Mutations of a nanobody designed against a Bacteroidota DUF7660 domain-containing protein

The starting design is a 124-residue nanobody that lies against a largely helical surface of a DUF7660 domain-containing protein from Bacteroidota. All structures and outcomes here come from a structural model, and although plausible, they are predictions untested by experiment.

Target sequence: MGNNTLPEEVTDRKSFVEFCNSLRTEFNADNDSWKNNTLSTFLEALESYANDIQGYYNNNHLGINADIPTWRTFAAILRGASIYE

Starting nanobody: DVQLVESGGGLVQPGGSLRLSCAYSGSVSFIEAMDWYRQAPGKERELVAGILLWYGDYADSTNYADSVKGRFTISRDSAKNTVYLQMNSLKPEDTAVYYCNAKLFKRSGEKNYWGQGTQVTVSS

In silico complex, binder last:
């Protein structure tokens, strides 16, 4: 099953809005595909993934500083929060 | 909940080329990275090439083992949910079973999914 919710295409505010719509559509179609499928669990996972994401960049040799806000980093954190366990 | 199917292996003469494909399905939007590994008889499985799917347009999104740099290229067609390994200038030491691997990051590290492998044999 293909999915257009990959963060790599998120580069500006417009594509971020489209990304959010795709996440909502995915969730509404099958919310059990998300490990964190309640507001409480999603927000906890959002916090945790946001805290950990610099480590993932470092471990994968990306020269990305997570303290510099970008639309892609916001999208990656949202996407990750759906399944972070 | 990710399924991987490799294809494209076969018998080829030294100096030849093959392209391996790895079709991924299931929970595909959650896959953060994909790699090719290989394992020759009596040897440990070794990383050949990797690609970071969420960062596919970054210069450092791909990586290669030193033994294959300049000869192998990993790439992805996101519309087809497929990752490729283009193998050029093949040598007998490239003979191995090639495995596709998908990664999701977890609090405890990473979760890995593996395909069943495809045989590549380089011999005259």
């Amino acid at each position: 099953m293909g999915n257009n919710t990959l963060p790599e295409e998120v580069t500006d505010r417009k594509s971020f809005v489209e990304f959010c719509n795709s996440l909502r559509t995915e969730f509404n179609a099958d919310n059990d595909s998300w490990k964190n499928n309640t507001l409480s669990t999603f927000l906890e996972a959002l916090e945790s993934y946001a805290n950990d994401i610099q480590g993932y960049y470092n471990n994968n040799h990306l020269g990305i500083n997570a303290d510099i806000p970008t639309w892609r980093t916001f999208a990656a954190i949202l996407r990750g929060a759906s399944i972070y366990e | 909940d990710v399924q991987l199917v490799e294809s494209g292996g076969g018998l080829v003469q030294p100096g030849g080329s093959l392209r391996l494909s790895c079709a991924y399905s299931g929970s595909v939007s959650f896959i953060e990275a994909m790699d090719w590994y290989r394992q020759a008889p009596g040897k440990e499985r070794e990383l050949v090439a990797g690609i970071l799917l969420w960062y596919g347009d970054y210069a450092d999104s791909t990586n290669y083992a030193d033994s294959v740099k300049g000869r192998f290229t990993i790439s992805r067609d996101s519309a087809k949910n497929t990752v490729y390994l283009q193998m050029n200038s093949l040598k007998p030491e490239d003979t191995a079973v090639y495995y596709c691997n998908a990664k999701l990051f977890k609090r405890s590290g990473e979760k890995n999914y593996w395909g069943q492998g495809t045989q590549v044999t380089v011999s005259s």

Numbering runs sequentially along each chain, without an antibody scheme. In CDR1, Phe30 rests on target Ser33, Arg79 and Ile83, and Glu32 hydrogen-bonds to target Tyr49. In CDR2, Leu52, Trp54 and Tyr55 cover a patch that includes target Pro7, Tyr57, Leu62, Ile64 and Ala76. In CDR3, Phe105 and Lys106 meet target Tyr56, while Arg107 forms a salt bridge with target Glu44, hydrogen-bonds to Ser48 and lies along the C-terminal Tyr84 and Glu85. Each mutant is built from and compared with the current lead, initially this design.

R107H is predicted to be very harmful. The mutant has no reliable pose, so its contacts cannot be read. Histidine is shorter than arginine and mostly neutral, and probably cannot maintain the salt bridge to target Glu44.

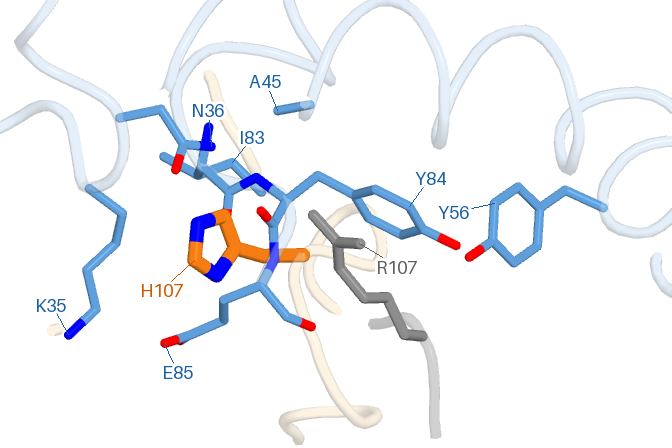
R107H overlaid on the earlier pose near target Tyr84 and Glu85, with the old side chain gray, the new one orange and target residues blue. Each close-up shows one of several predicted models, with close polar atoms joined by dashes; a bond that most other predictions lack is treated as absent in the text.

For R107P, the predicted effect is strongly negative, and the model cannot place the nanobody with confidence. Proline lacks both the charge and the backbone NH of arginine, which may matter where the loop pairs with the backbone of target Glu85.

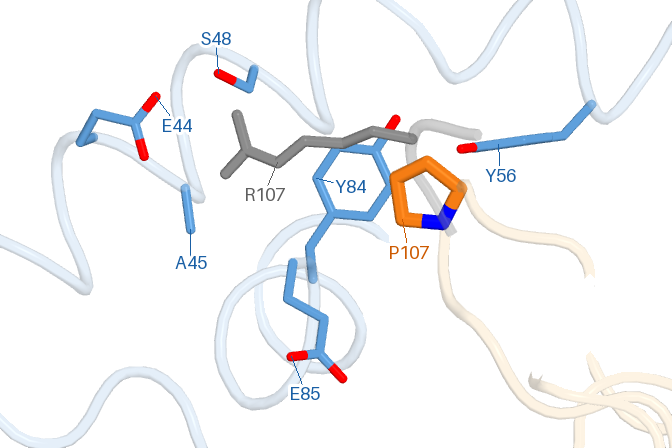
R107P overlaid on the earlier pose, with target Glu44, Ser48 and Glu85.

K106H+R107K is predicted to be harmful, and its pose is uncertain. Lys106 had hydrogen-bonded through its backbone to target Tyr56. Lysine at 107 keeps the charge but lacks arginine's flat, multiply hydrogen-bonding tip. That may contribute, although the two mutations cannot be separated.

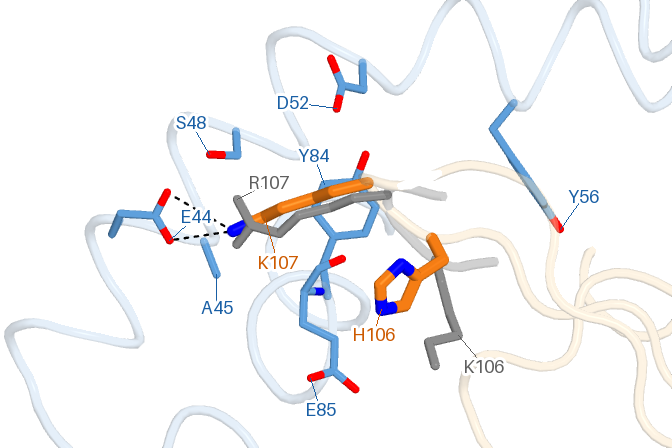
K106H+R107K with target Glu44, Tyr56 and Glu85.

R107G has a large negative predicted effect. No dependable pose emerges. Glycine removes the side chain that reached target Glu44 and lay on Tyr84, and may also loosen the loop.

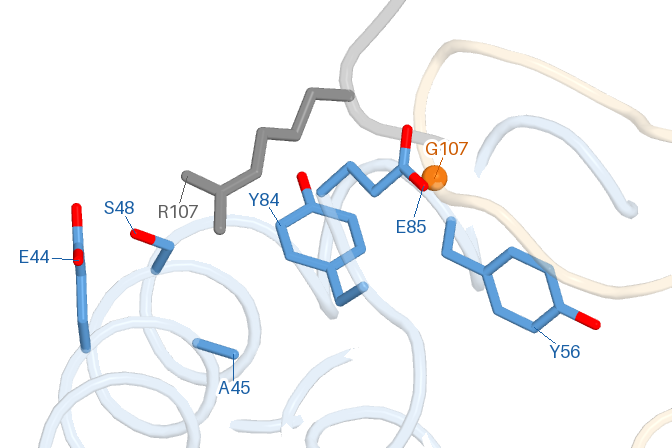
R107G with target Glu44, Ser48 and Tyr84.

The predicted effect of F30Y+G109S is negative. One mutation adds a hydroxyl to the ring beside target Ile83, and the other adds a side chain where CDR3 only grazed target Tyr56. With no trustworthy pose, the cause stays unresolved.

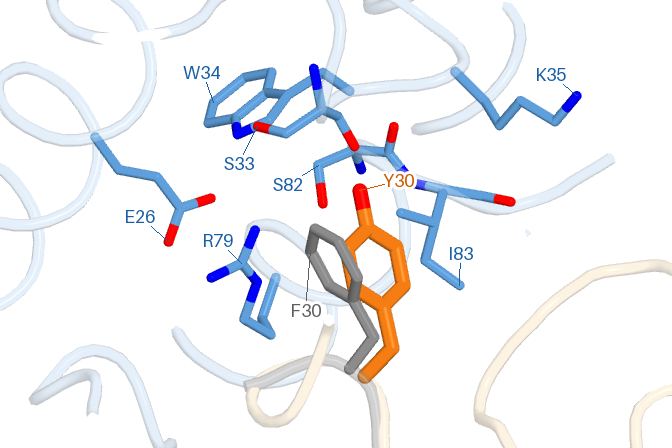
F30Y overlaid on the earlier pose, with target Ser33, Arg79 and Ile83.

F105K is predicted to be highly harmful and leaves the binding mode undefined. Phe105 had packed against target Tyr56, and a flexible, charged chain is probably a poor substitute for that aromatic contact.

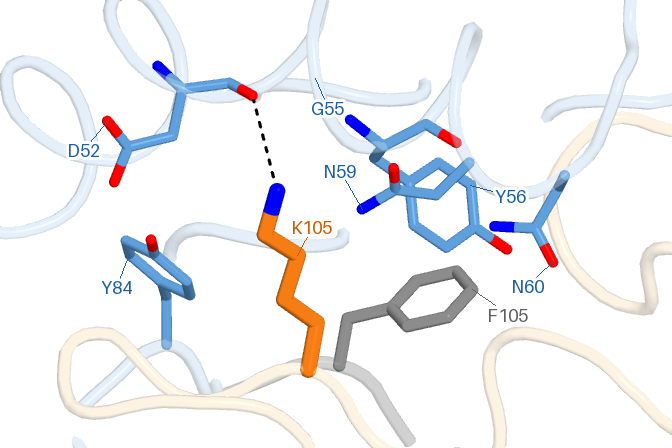
F105K with target Tyr56, Asn59 and Asn60.

With R107E, the predicted effect is strongly negative, again without a settled pose. Reversing the charge near target Glu44 and Glu85 would be expected to turn attraction into repulsion.

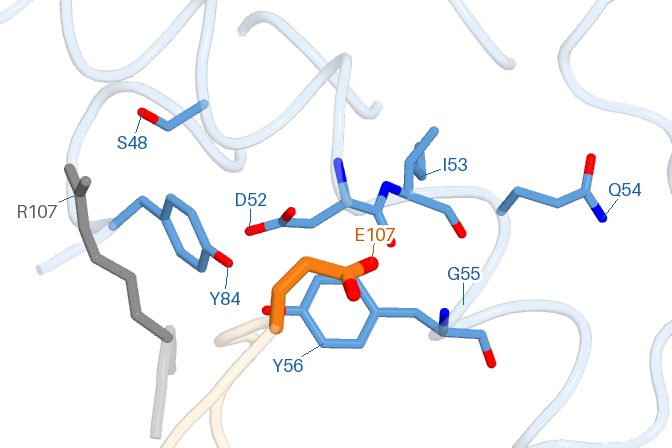
R107E overlaid on the earlier pose, with target Ser48, Asp52 and Tyr84.

L104R is predicted to be helpful and becomes the current lead. Leu104 in CDR3 had no persistent target contact, whereas Arg104 lies against target Glu85 and forms a salt bridge with it. This second positive charge at the acidic C-terminus plausibly explains the gain. Elsewhere, Phe30 trades target Arg79 for Lys35, and Arg107 loses its hydrogen bond to target Ser48.

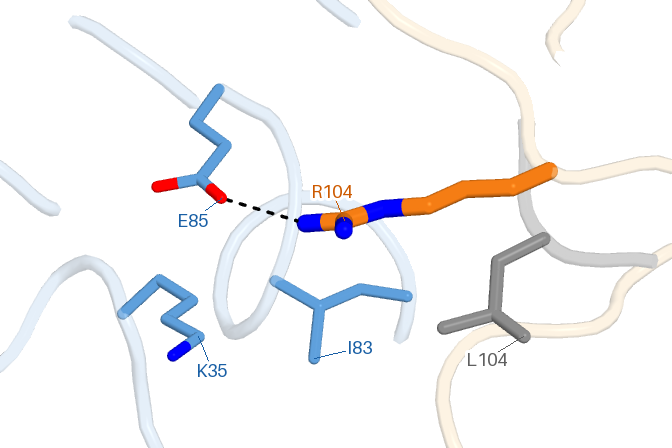
L104R with target Lys35, Ile83 and Glu85.

Y55F has a positive predicted effect and joins L104R in the current lead. Tyr55 had hydrogen-bonded to target Tyr57 and Thr73. Phe55 gives up those bonds and the packing on Tyr57, but stays on target Ile64, Arg72 and Ala76. Meanwhile, Leu52 gains contact with target Ile64, and both Asp57 and the Trp54 backbone engage target Arg72. A purely nonpolar ring may let CDR2 settle better on this patch.

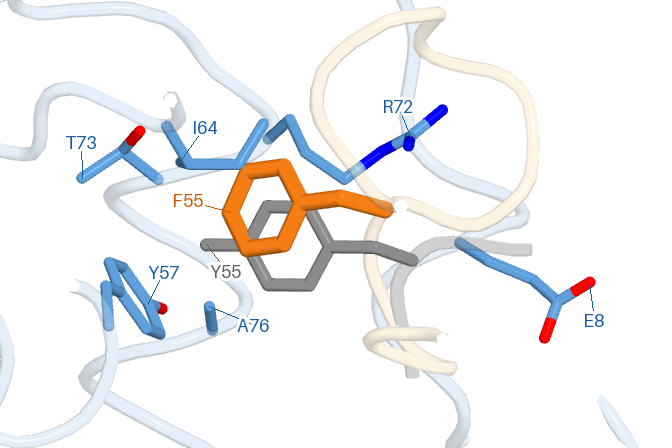
Y55F with target Tyr57, Ile64, Arg72, Thr73 and Ala76.

D57N+F105L is predicted to be very harmful. Neutral Asn57 loses the salt bridge to target Arg72 and only brushes Glu8. In the current lead, Phe105 spans target Ile53, Tyr56 and Tyr57, but the smaller leucine reaches only Tyr56. Either loss could be responsible.

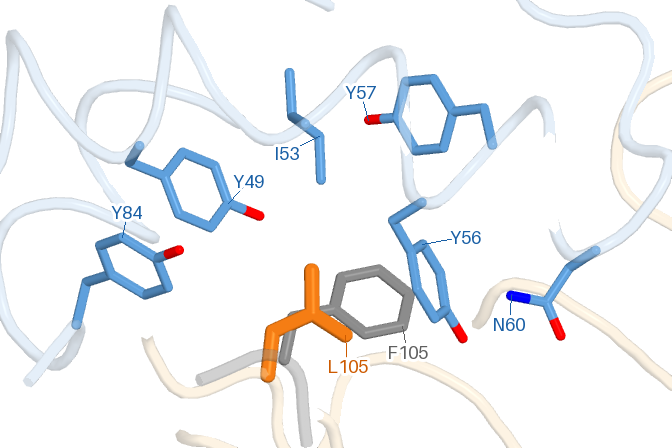
F105L with target Ile53, Tyr56 and Tyr57.

The predicted effect of F30T+E32F is large and negative. Thr30 keeps target Ile83 but exchanges Lys35 for Arg79, while Phe32 cannot make the hydrogen bond to target Tyr49 and lies on Tyr56 instead. The nanobody shifts, and Leu52 leaves target Tyr57 and Ile64, so the disruption appears to spread beyond CDR1.

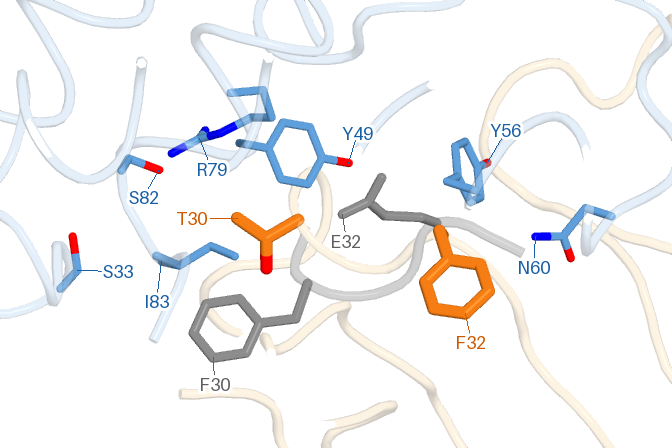
F30T+E32F with target Tyr49, Tyr56, Arg79 and Ile83.

L52F is predicted to be strongly harmful. Leu52 had touched target Tyr57, Leu62 and Ile64, and the larger ring keeps the first two but contacts Asn60 in place of Ile64. It may sit poorly with its present neighbors, although so modest a change in contacts does not fully explain the penalty.

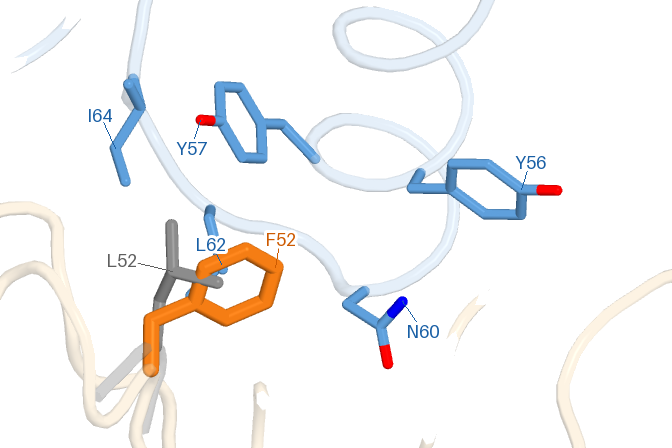
L52F with target Tyr57, Asn60, Leu62 and Ile64.

For F30D, the predicted effect is negative. Phe30 had packed on target Lys35 and Ile83, whereas aspartate hardly reaches Ile83, and neighboring Glu32 stops packing on target Tyr49. A short, charged side chain seems ill suited to covering this greasy spot.

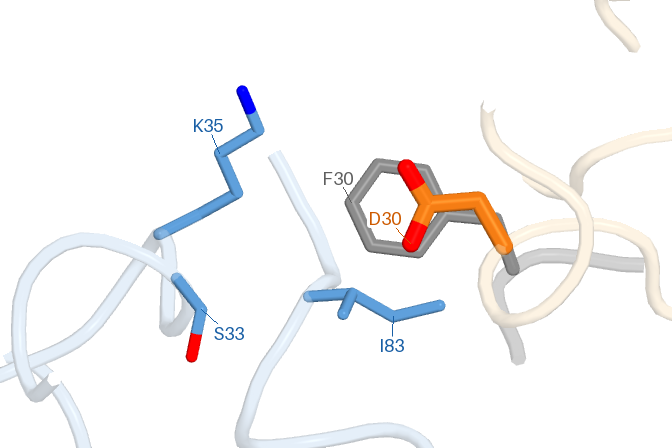
F30D with target Ser33, Lys35 and Ile83.

F30I+E32D is predicted to be very harmful. Ile30 retains target Ile83 but not Lys35. Asp32, one methylene shorter than glutamate, loses the hydrogen bond to target Tyr49, and the salt bridge from Asp57 to target Arg72 also disappears. Reduced reach is a likely cause, but neither mutation can be singled out.

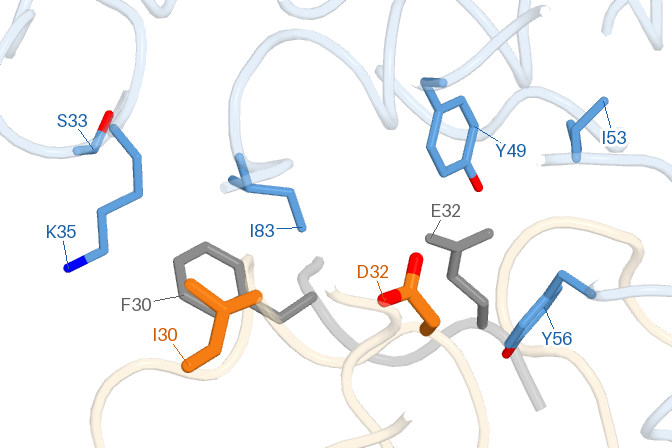
F30I+E32D with target Lys35, Tyr49 and Ile83.

W54L has a strongly negative predicted effect. The indole had covered target Pro7, Ala76, Arg79 and Gly80. Leucine keeps Ala76 and Arg79 and picks up Phe19 and Ala75, but the pose moves and both Leu52 and Phe55 lose target Ile64. The broad ring probably holds all of CDR2 in register.

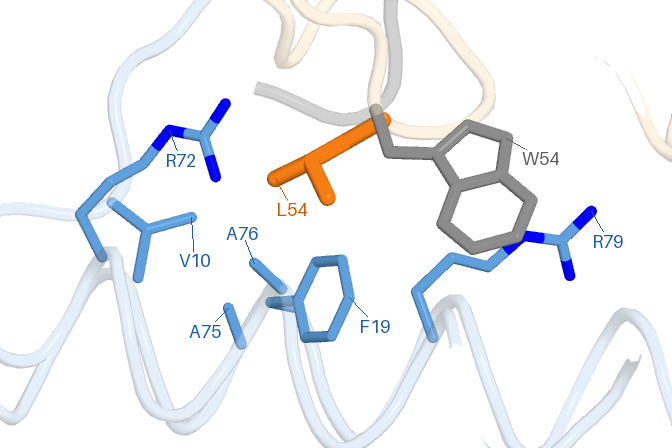
W54L with the earlier nanobody overlaid on the new pose, showing target Phe19, Ala75, Ala76 and Arg79.

L52V+G109Q is predicted to be highly harmful, and no credible pose is found. Valine may be too short to span target Tyr57, Leu62 and Ile64, or glutamine may crowd CDR3 near target Tyr56.

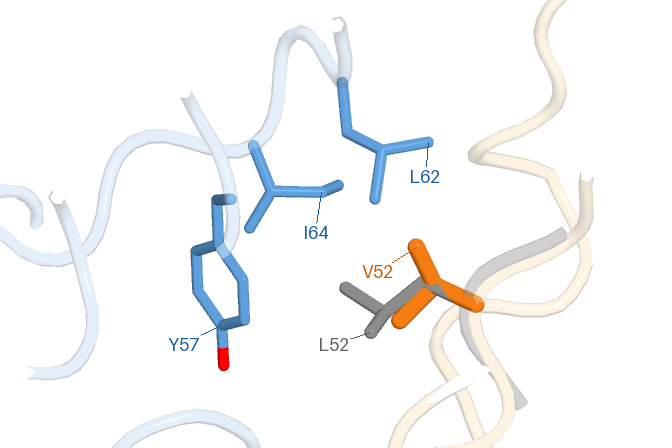
L52V overlaid on the earlier pose, with target Tyr57, Leu62 and Ile64.

The predicted effect of A33I+L52F is positive, and both mutations enter the current lead. Ala33 in CDR1 had no lasting target contact, but Ile33 packs on target Asn60. Phe52 now covers target Tyr57, Leu62 and Ile64, as leucine did. Trp54 extends to target Ile83 and Phe55 to target Pro7, although Asp57 loses its salt bridge. Because L52F alone is predicted to be harmful in the same background, Ile33 makes the difference, perhaps by occupying the space at target Asn60 and steering the ring toward Ile64. A33I by itself is untested.

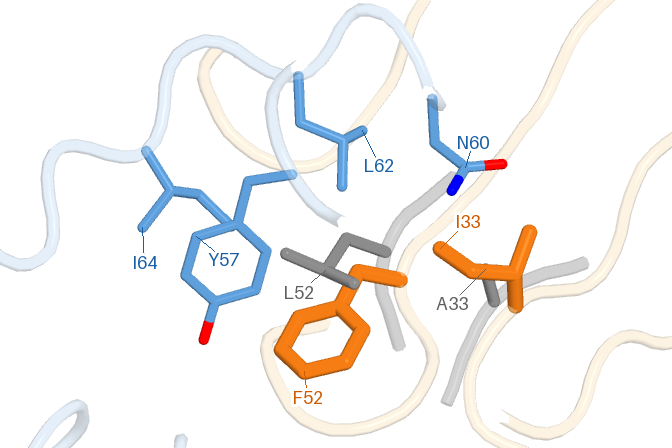
A33I+L52F with target Tyr57, Asn60, Leu62 and Ile64.

The best design overall is therefore A33I+L52F+Y55F+L104R, which has a confidently modelled interface and is predicted to be a large improvement on the start.

Final nanobody: DVQLVESGGGLVQPGGSLRLSCAYSGSVSFIEIMDWYRQAPGKERELVAGIFLWFGDYADSTNYADSVKGRFTISRDSAKNTVYLQMNSLKPEDTAVYYCNAKRFKRSGEKNYWGQGTQVTVSS

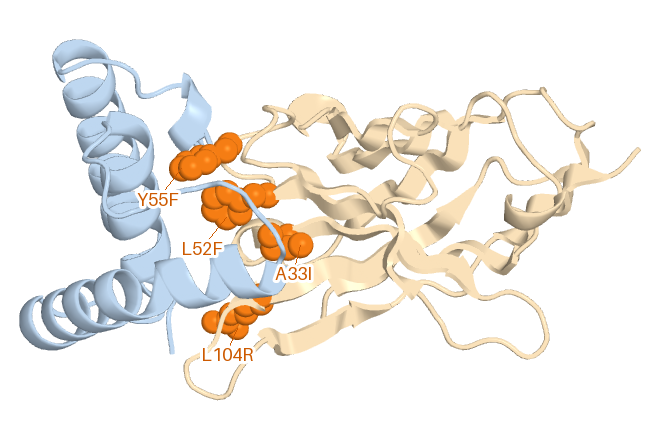
The whole final complex, with the target pale blue, the nanobody pale orange and the mutated side chains as orange spheres.

The predictions favor a nanobody that brings positive charge to the target's acidic side and broad rings to its nonpolar patches. Arg107 faces target Glu44 and the C-terminus, with Arg104 on target Glu85. Phe105 lies on target Tyr56, Trp54 over target Ala76 and Gly80, and Phe30 on target Ile83. Position 55 does better as phenylalanine than as tyrosine, and position 52 takes leucine, or phenylalanine when paired with Ile33. Glutamate at 32 is worth keeping for its bond to target Tyr49, though it is varied only together with position 30. The predictions argue against neutral or acidic residues at 107, charged replacements for Phe30 or Phe105, a smaller side chain at 54, and enlarging position 52 on its own.